# A minibinder at the surface of phosphopantetheine adenylyltransferase

The starting design is an 82-residue minibinder that lays three strands and the beginning of its first helix against phosphopantetheine adenylyltransferase from Lactobacillaceae. Every structure and binding outcome here is a computational prediction, not a measurement.

Target sequence: MTIAVYPGSFDPLTLGHLDIIERASRLFDKLIVTVGINTNKKALFTTERRVELIKRSVAHLPNVSVQAEGGLTVKFVESVGASVIVRGIRDTKDFEYESATASMNKHLNEQIETVFLMTAPKYAFISSTLLKEVMHFGGDIDSLVPQAVAEALRED

Starting design: MSLLEQAKKLAEEIREKFKDKLPGEKGILYEFDADGDDVEVTIFFISDDEEVKKEVKEFFEKLLKKYGFDEDTFELKGLPAQ

Here is the predicted structure of the unmutated complex.
């Protein structure tokens, strides 16, 4: 049984993130999506709200769970008996930084692997900056984020 | 200076300043999160001592100002000793 962890801020969850979650859920027996706790950042949603929106967006995936996590990723992975960390990569710049974290995590626990999934080209353009700009000008956000997130963004 | 070099510099300065109060080389760790528009960095340190946590946080904030590193990029978190 292989348990994977996909950590991120998910502020908000995008269709790019959801695609990664769906693909990872097919590669591993269980996927735990963890939402980072960051009190010093301008977040669109509270941590609890982000967890709820992700849960609604992945409800169709029976092997996916979602929870908040504020500590060191490797320690969480150990605590749940997981052996894989999943991260999304859009380009070589993402890889540069994500590989540095992966190297540190390997140093801390050689039994934990980091698996990179390349962002599907159709979602590679999605960014929080683009999302905020589209929202600012009253544009259509349904092509950028899951329905639950779009509804929440229109309310807030 | 690249964000990787900035993170290493912060970690090295904190390790040196607090070498008598924090665990050895694994006492300061960092994680990059490149998923969003901007790369974010969390710096972790290990301590159960509330006064040490306060001192590390104050020093971290001074370092960000000293080097002009972006306050929104970096977050500091204390972890319990295990």
């Amino acid at each position: 049984m292989t348990i994977a962890v996909y950590p991120g801020s998910f502020d908000p969850l995008t269709l790019g993130h959801l695609d990664i979650i769906e693909r990872a859920s097919r590669l591993f027996d269980k996927l735990i999506v963890t939402v980072g706790i960051n009190t010093n950042k301008k977040a669109l949603f509270t941590t609890e709200r982000r967890v709820e929106l992700i849960k609604r967006s992945v409800a169709h995936l029976p092997n996916v769970s979602v929870q908040a996590e504020g500590g060191l990723t490797v320690k969480f992975v150990e605590s749940v008996g997981a052996s894989v960390i999943v991260r999304g990569i859009r380009d070589t710049k993402d890889f540069e930084y994500e590989s540095a974290t992966a190297s540190m995590n390997k140093h801390l626990n050689e039994q934990i692997e980091t698996v990179f999934l390349m962002t599907a080209p159709k979602y590679a353009f999605i960014s929080s900056t683009l999302l905020k700009e589209v929202m600012h000008f009253g544009g259509d956000i349904d092509s950028l984020v899951p329905q639950a997130v779009a509804e929440a963004l229109r309310e807030d | 200076m690249s964000l990787l070099e900035q993170a290493k510099k912060l970690a090295e300065e904190i390790r040196e300043k607090f070498k008598d109060k924090l665990p050895g080389e694994k006492g300061i760790l960092y994680e990059f999160d490149a998923d969003g528009d901007d790369v974010e960095v969390t710096i972790f340190f290990i301590s159960d001592d509330e006064e040490v946590k306060k001192e590390v946080k104050e020093f971290f904030e001074k370092l960000l100002k000293k080097y002009g590193f972006d306050e929104d990029t970096f977050e500091l978190k204390g972890l319990p000793a295990q």

The binder's first strand runs along the target helix bearing Tyr97, Ala100, Thr101 and Met104, and passes target Arg87 and His17. The loop after it reaches target Ser127 through Thr129. The second and third strands face the target loops around Lys41 and Leu72.

## The Tyr97 helix and the target's loops

Trial 1 is F32H, in the first strand. With it in place, predicted binding is far weaker than for the starting design. Binder Phe32 rests against target Tyr97 and Ala100. Histidine stays against Tyr97 and hydrogen-bonds to its backbone and to target Thr101, but leaves Ala100. The new bonds probably cannot repay the cost of taking a polar ring out of water.

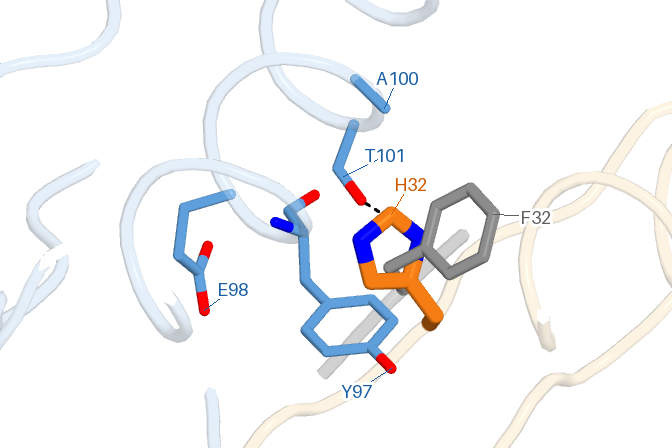
F32H beside target Tyr97, Ala100 and Thr101, with the old side chain gray, the new one orange and target residues blue. Here and below, any dashes link polar atoms that lie close in one sampled model; the text follows the consensus of the predictions, so the two can differ.

In trial 2, K77Q in the third strand has an essentially neutral influence on modelled binding. Binder Lys77 hydrogen-bonds to the backbone of target Ile37 and Gly70, whereas glutamine only grazes Gly70 and Gly71. Those bonds seem to add little, perhaps because water can replace them. The starting design stands.

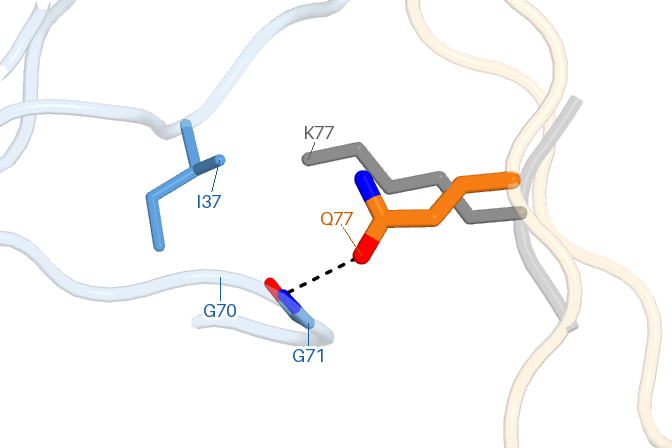
K77Q with target Ile37, Gly70 and Gly71.

Trial 3 tests F32N/E75H, in the first and third strands. Set against the starting design, this variant is predicted to be a far weaker binder. Binder Asn32 hydrogen-bonds to target Thr101 and the Tyr97 backbone but loses Ala100. Binder His75 gives up the glutamate's contact with target Asn38 and only skims Asn40. The effects cannot be separated, although the resemblance to trial 1 suggests that position 32 needs a nonpolar side chain.

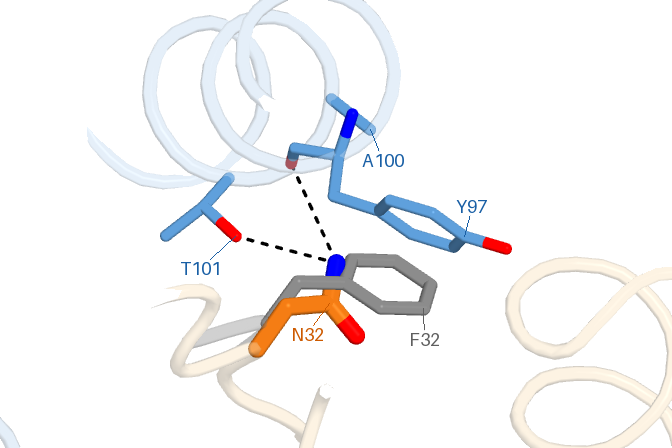
F32N with target Tyr97, Ala100 and Thr101.

Trial 4 places L3M in the first helix. Per the model, it probably does not alter affinity. Both side chains lie against target Tyr97, and binder Met3 adds a hydrogen bond to it through its own backbone. The tyrosine appears to accept either hydrophobic partner, and leucine stays.

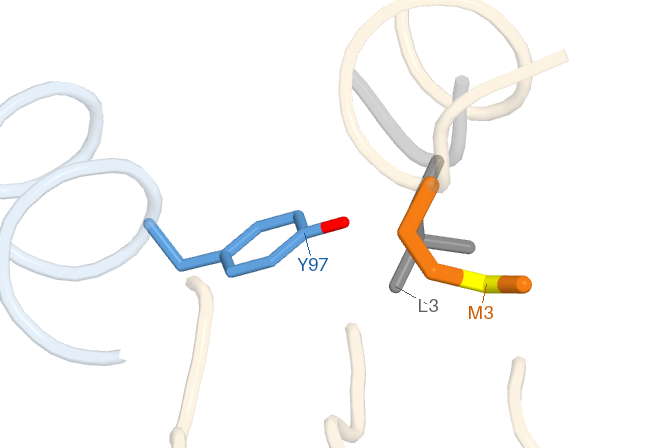
L3M beside target Tyr97.

## The hairpin and its neighbours

Trial 5 is D35V, at the end of the first strand. With this mutation, computed binding is weaker than for the starting design. Binder Asp35 hydrogen-bonds to target His17 and, through its backbone, to Arg90. Valine keeps neither bond and merely brushes target Ser9, while binder Ala34 loses its contacts with target Arg90 and Asp94. A branched, nonpolar side chain plausibly fits this polar patch poorly and unsettles its neighbour too.

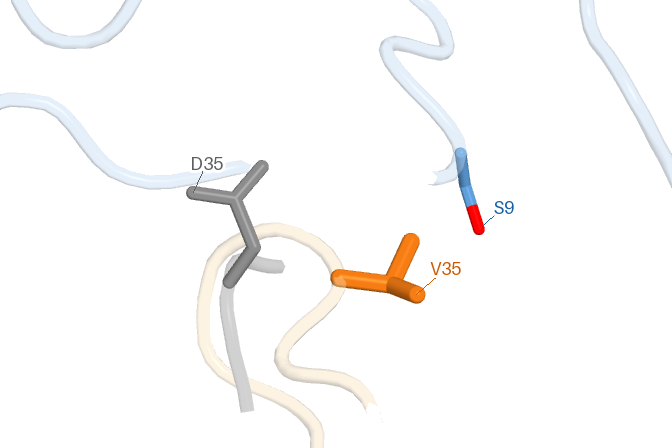
D35V near target Ser9, with the old binder laid onto the new pose.

In trial 6, L4V in the first helix is predicted to be neutral for binding. Binder Leu4 is only marginally in contact with target Tyr97 and Ala100, and valine settles against Ala100. Farther away, binder Asp38 gains hydrogen bonds to target Thr129 while binder Asp35 loosens from target His17 and Arg90. These shifts may cancel, and the mutation is not kept.

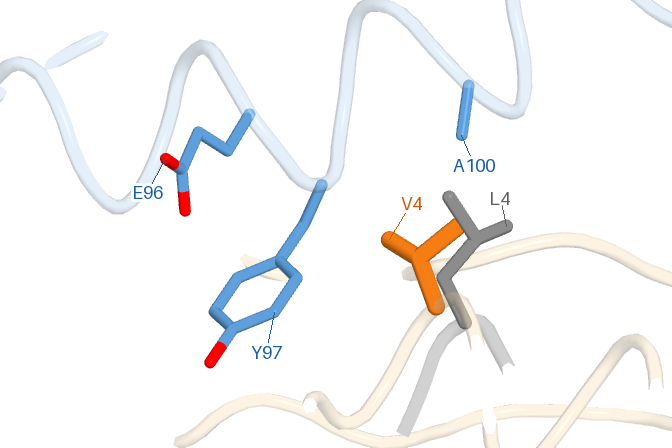
L4V with target Glu96, Tyr97 and Ala100.

Trial 7 shortens a second-strand acid with E40D. The variant is modelled as equivalent to the starting design, which remains the best design so far. Either acid forms a salt bridge with target Lys41. Binder Asp38 gains hydrogen bonds to target Ser128 and Thr129, while binder Asp35 and Asp37 lose theirs to target His17 and Ser127, respectively. Losing His17 is tolerated here, so that alone may not explain trial 5.

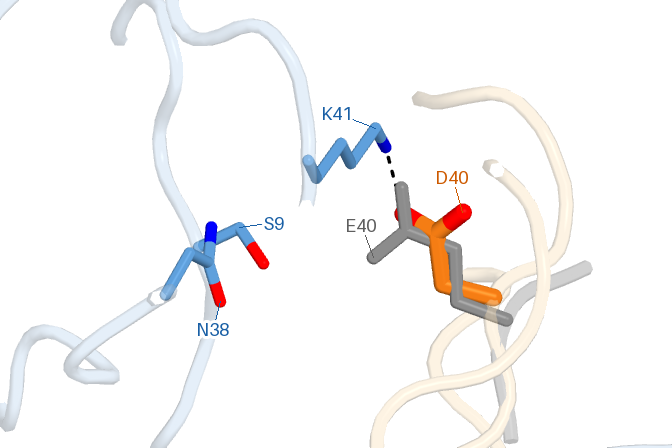
E40D with target Ser9, Asn38 and Lys41.

Trial 8 makes V39L, also in the second strand. According to the model, it probably lowers affinity, and valine stays. Both side chains contact target Tyr97. With leucine, however, the backbone of binder Asp35 loses its bond to target Arg90, and binder Asp37 loses its bond to the backbone of target Thr129. The extra bulk may displace the hairpin's tip, even though binder Leu4 gains contact with Tyr97.

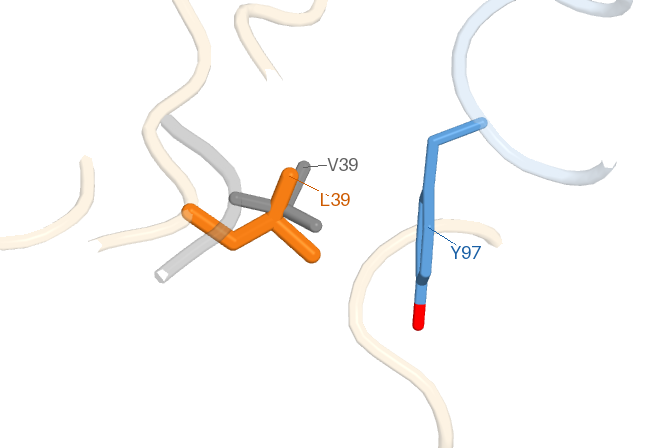
V39L beside target Tyr97.

## The surfaces around Leu108 and Arg87

Trial 9 combines K26A/F44M, in a loop and the second strand. With both in place, binding is expected to be weaker than for the starting design. Binder Ala26 no longer reaches target Leu108, and binder Met44 keeps target Leu72 but loses Gly71, which the flat phenylalanine ring covers. Binder Glu31 also loses target Leu72 and the Thr73 backbone. Thinner coverage is a plausible cause, but neither mutation can be blamed alone.

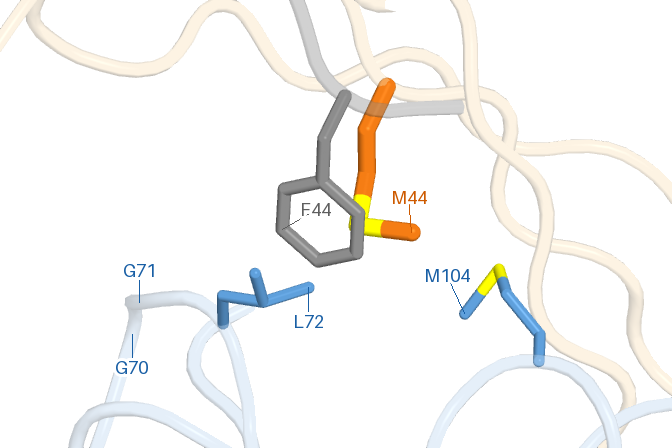
F44M with target Gly70, Gly71, Leu72 and Met104.

In trial 10, K26L/D33M, in that loop and the first strand, has no clear influence on predicted binding. Binder Leu26 makes only glancing contact with target Leu108. Binder Asp33 forms a salt bridge with target Arg87 but also sits near the like charge of target Glu98. Methionine removes both the attraction and the repulsion, and lies against target Pro7 and Arg87. The pair is not adopted.

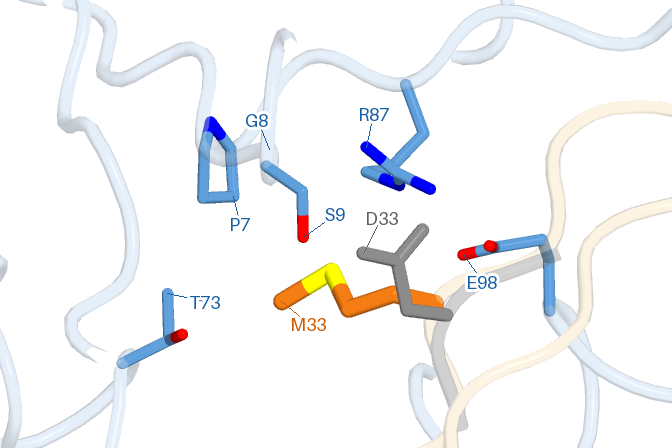
D33M with target Pro7, Arg87 and Glu98.

Trial 11 tests D33M alone. Compared with the starting design, this variant is predicted to be a stronger binder, and it becomes the best design so far. Binder Met33 again meets target Pro7 and Arg87. The backbone of binder Ala34 now bonds to target Arg87 instead of Arg90, and binder Asp35 forms a salt bridge with Arg90. Nonpolar packing and relief from the charge of target Glu98 probably outweigh the lost ion pair. The comparison also suggests that K26L cancels this benefit in trial 10.

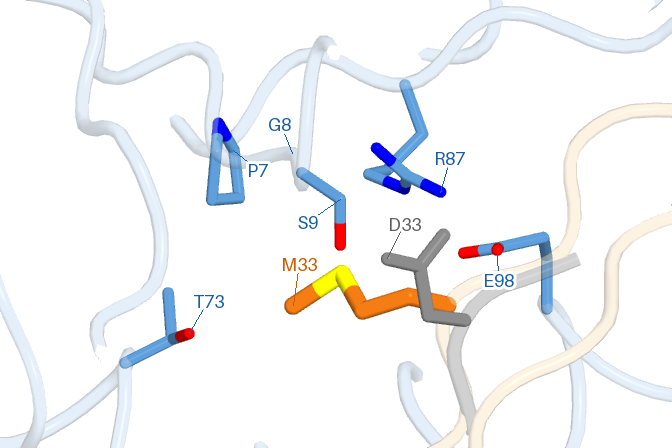
D33M among target Pro7, Gly8, Thr73, Arg87 and Glu98.

## The helical face and the Leu72 and Asn38 loops

Trial 12 adds L4M to the first helix of the D33M design. By the model's estimate, affinity is probably unchanged. Methionine reaches target Glu96 and Tyr97, a fuller contact than leucine makes, but binder Leu29 slips off target Leu108 and binder Ala34 off Tyr97. Contact seems to be redistributed with no net benefit, so leucine remains.

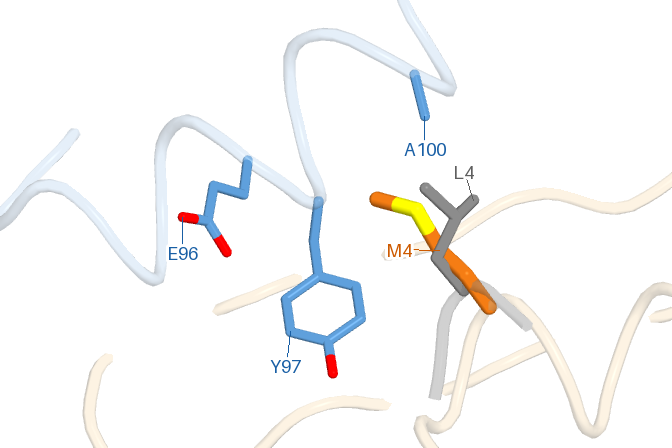
L4M with target Glu96, Tyr97 and Ala100.

Trial 13 is G78F/L79E, in the third strand. With this pair in place, computed binding is stronger than for the best design so far, and both mutations are carried forward. Binder Glu79 keeps the leucine's contact with target Leu72 and adds a hydrogen bond to its backbone. Binder Leu29 and Glu31 also regain Leu72. Neither glycine nor phenylalanine at position 78 has a lasting target contact, though replacing a flexible glycine could steady the strand. Either mutation, or both, may be responsible.

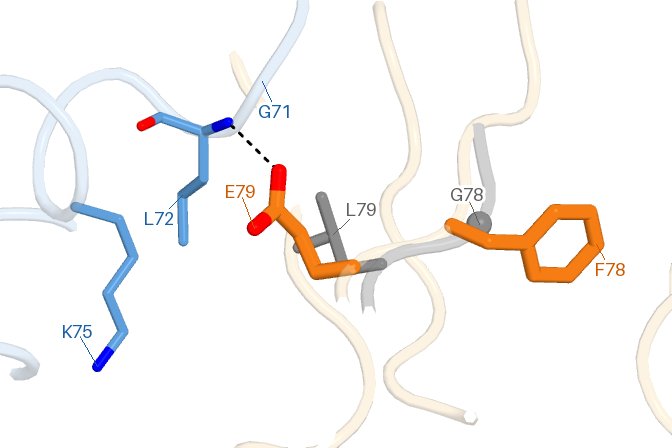
G78F/L79E with target Gly71, Leu72 and Lys75.

In trial 14, E75D in the same strand is neutral for modelled binding. By now binder Glu75 lies against target Asn38 and Asn40 and hydrogen-bonds to Thr39. Aspartate preserves all of this and adds a bond to Asn40. This polar loop appears to accommodate either length of acid, and glutamate is retained.

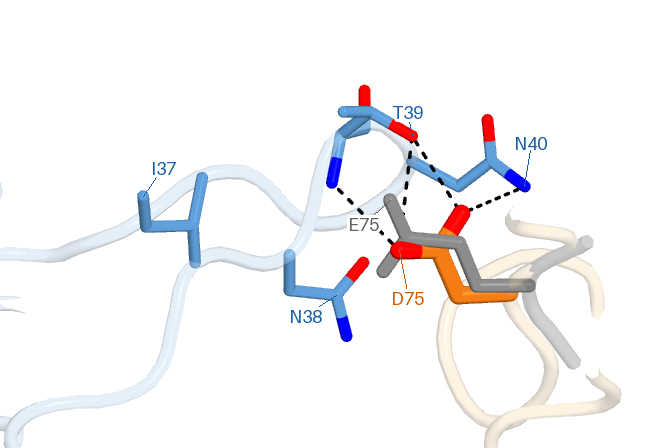
E75D with target Asn38, Thr39 and Asn40.

## Around Met104, Pro7 and Ala100

Trial 15 enlarges a first-strand ring with Y30W. Set against the best design so far, the variant is predicted to be an equivalent binder and is not kept. Tryptophan leans on target Met104 just as tyrosine does, while binder Glu40 loses some contact with target Lys41. The larger ring finds no new partner, which may be why it adds nothing.

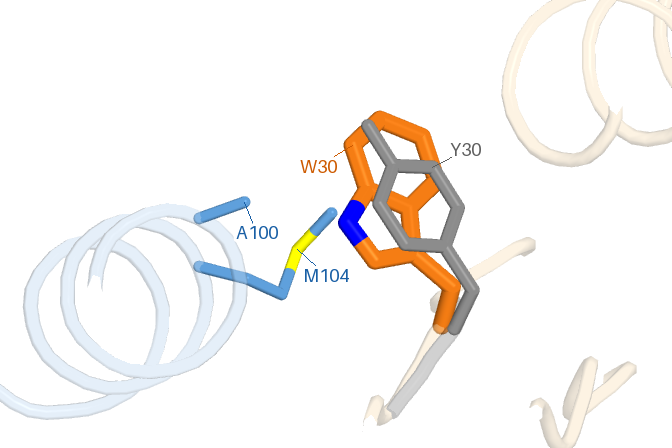
Y30W with target Ala100 and Met104.

Trial 16 makes M33F/E79M, in the first and third strands. Per the model, the pair probably lowers affinity, so it is dropped. Binder Phe33 contacts target Pro7 and Arg87, where methionine at this stage meets only Pro7. Binder Met79 stays against target Leu72 but loses the bond to its backbone. Binder Leu29 and Glu31 lose Leu72, and binder Lys26 loses target Leu108. The cost could come from the missing bond, the rigid ring at position 33, or both.

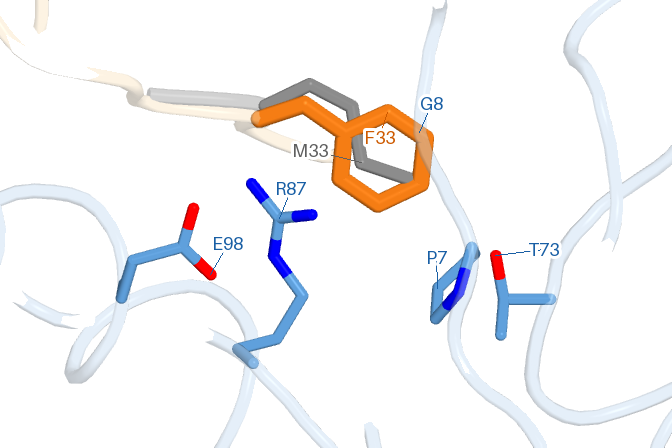
M33F with target Pro7, Arg87 and Glu98.

Trial 17 is Y30V, in the first strand. With valine there, predicted binding is stronger than for the best design so far, and the mutation is kept. Binder Val30 scarcely reaches target Met104, against which tyrosine rests. Binder Leu4 gains target Glu96, while binder Glu31 loses target Leu72 and Thr101. These contacts do not explain the gain. Valine's preference for strands might contribute, but that is conjecture.

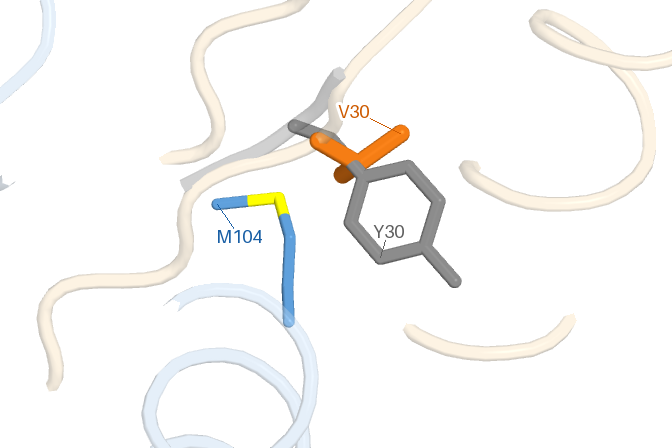
Y30V beside target Met104.

In trial 18, K8Y in the first helix makes no real difference to computed binding. Binder Lys8 has no consistent target contact, and tyrosine only just reaches target Ala100. The position seems too peripheral for this change to matter, so lysine stays.

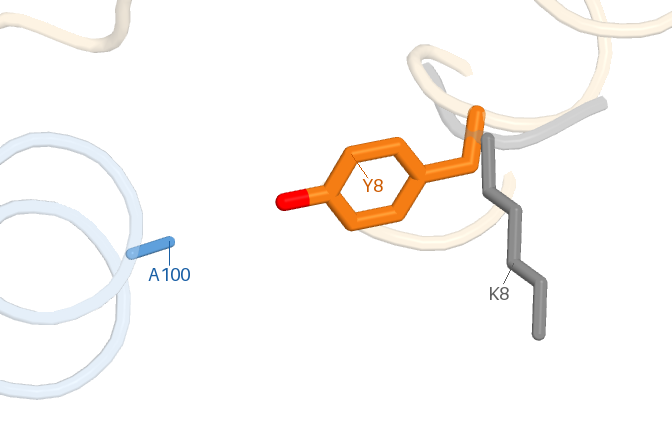
K8Y near target Ala100.

## The whole interface

The best design overall carries Y30V/D33M/G78F/L79E. It is predicted to bind far better than the starting design, and its interface is modelled with confidence.

Final design: MSLLEQAKKLAEEIREKFKDKLPGEKGILVEFMADGDDVEVTIFFISDDEEVKKEVKEFFEKLLKKYGFDEDTFELKFEPAQ

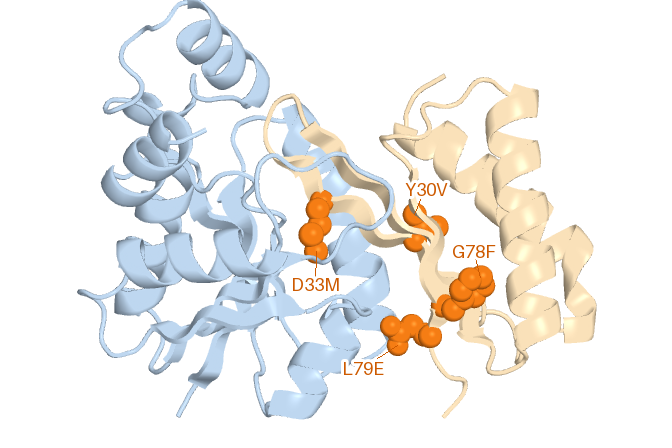
The final complex, with the target pale blue, the binder pale orange and the side chains that differ from the start as orange spheres.

The predictions favor nonpolar side chains where the binder's first strand meets the target: Phe32 against target Tyr97 and Ala100, and Met33 against target Pro7 and Arg87. Binder Leu29, never varied, covers target Leu72, Met104 and Leu108. Toward the hairpin's tip, they favor binder Asp35 beside target His17 and Arg90, with a compact Val39 against target Tyr97. Around target Leu72, they support keeping binder Phe44 and pairing Phe78 with a hydrogen-bonding Glu79, although each was varied only alongside another mutation. Valine is preferred to a large ring at binder position 30.

The substitutions tried singly at binder positions 3, 4, 8, 40, 75 and 77 change little, even when they add hydrogen bonds. The predictions argue against a polar residue at binder position 32, aspartate at 33 next to target Glu98, valine in place of the acid at 35, extra bulk at 39 and, more tentatively, replacing Lys26.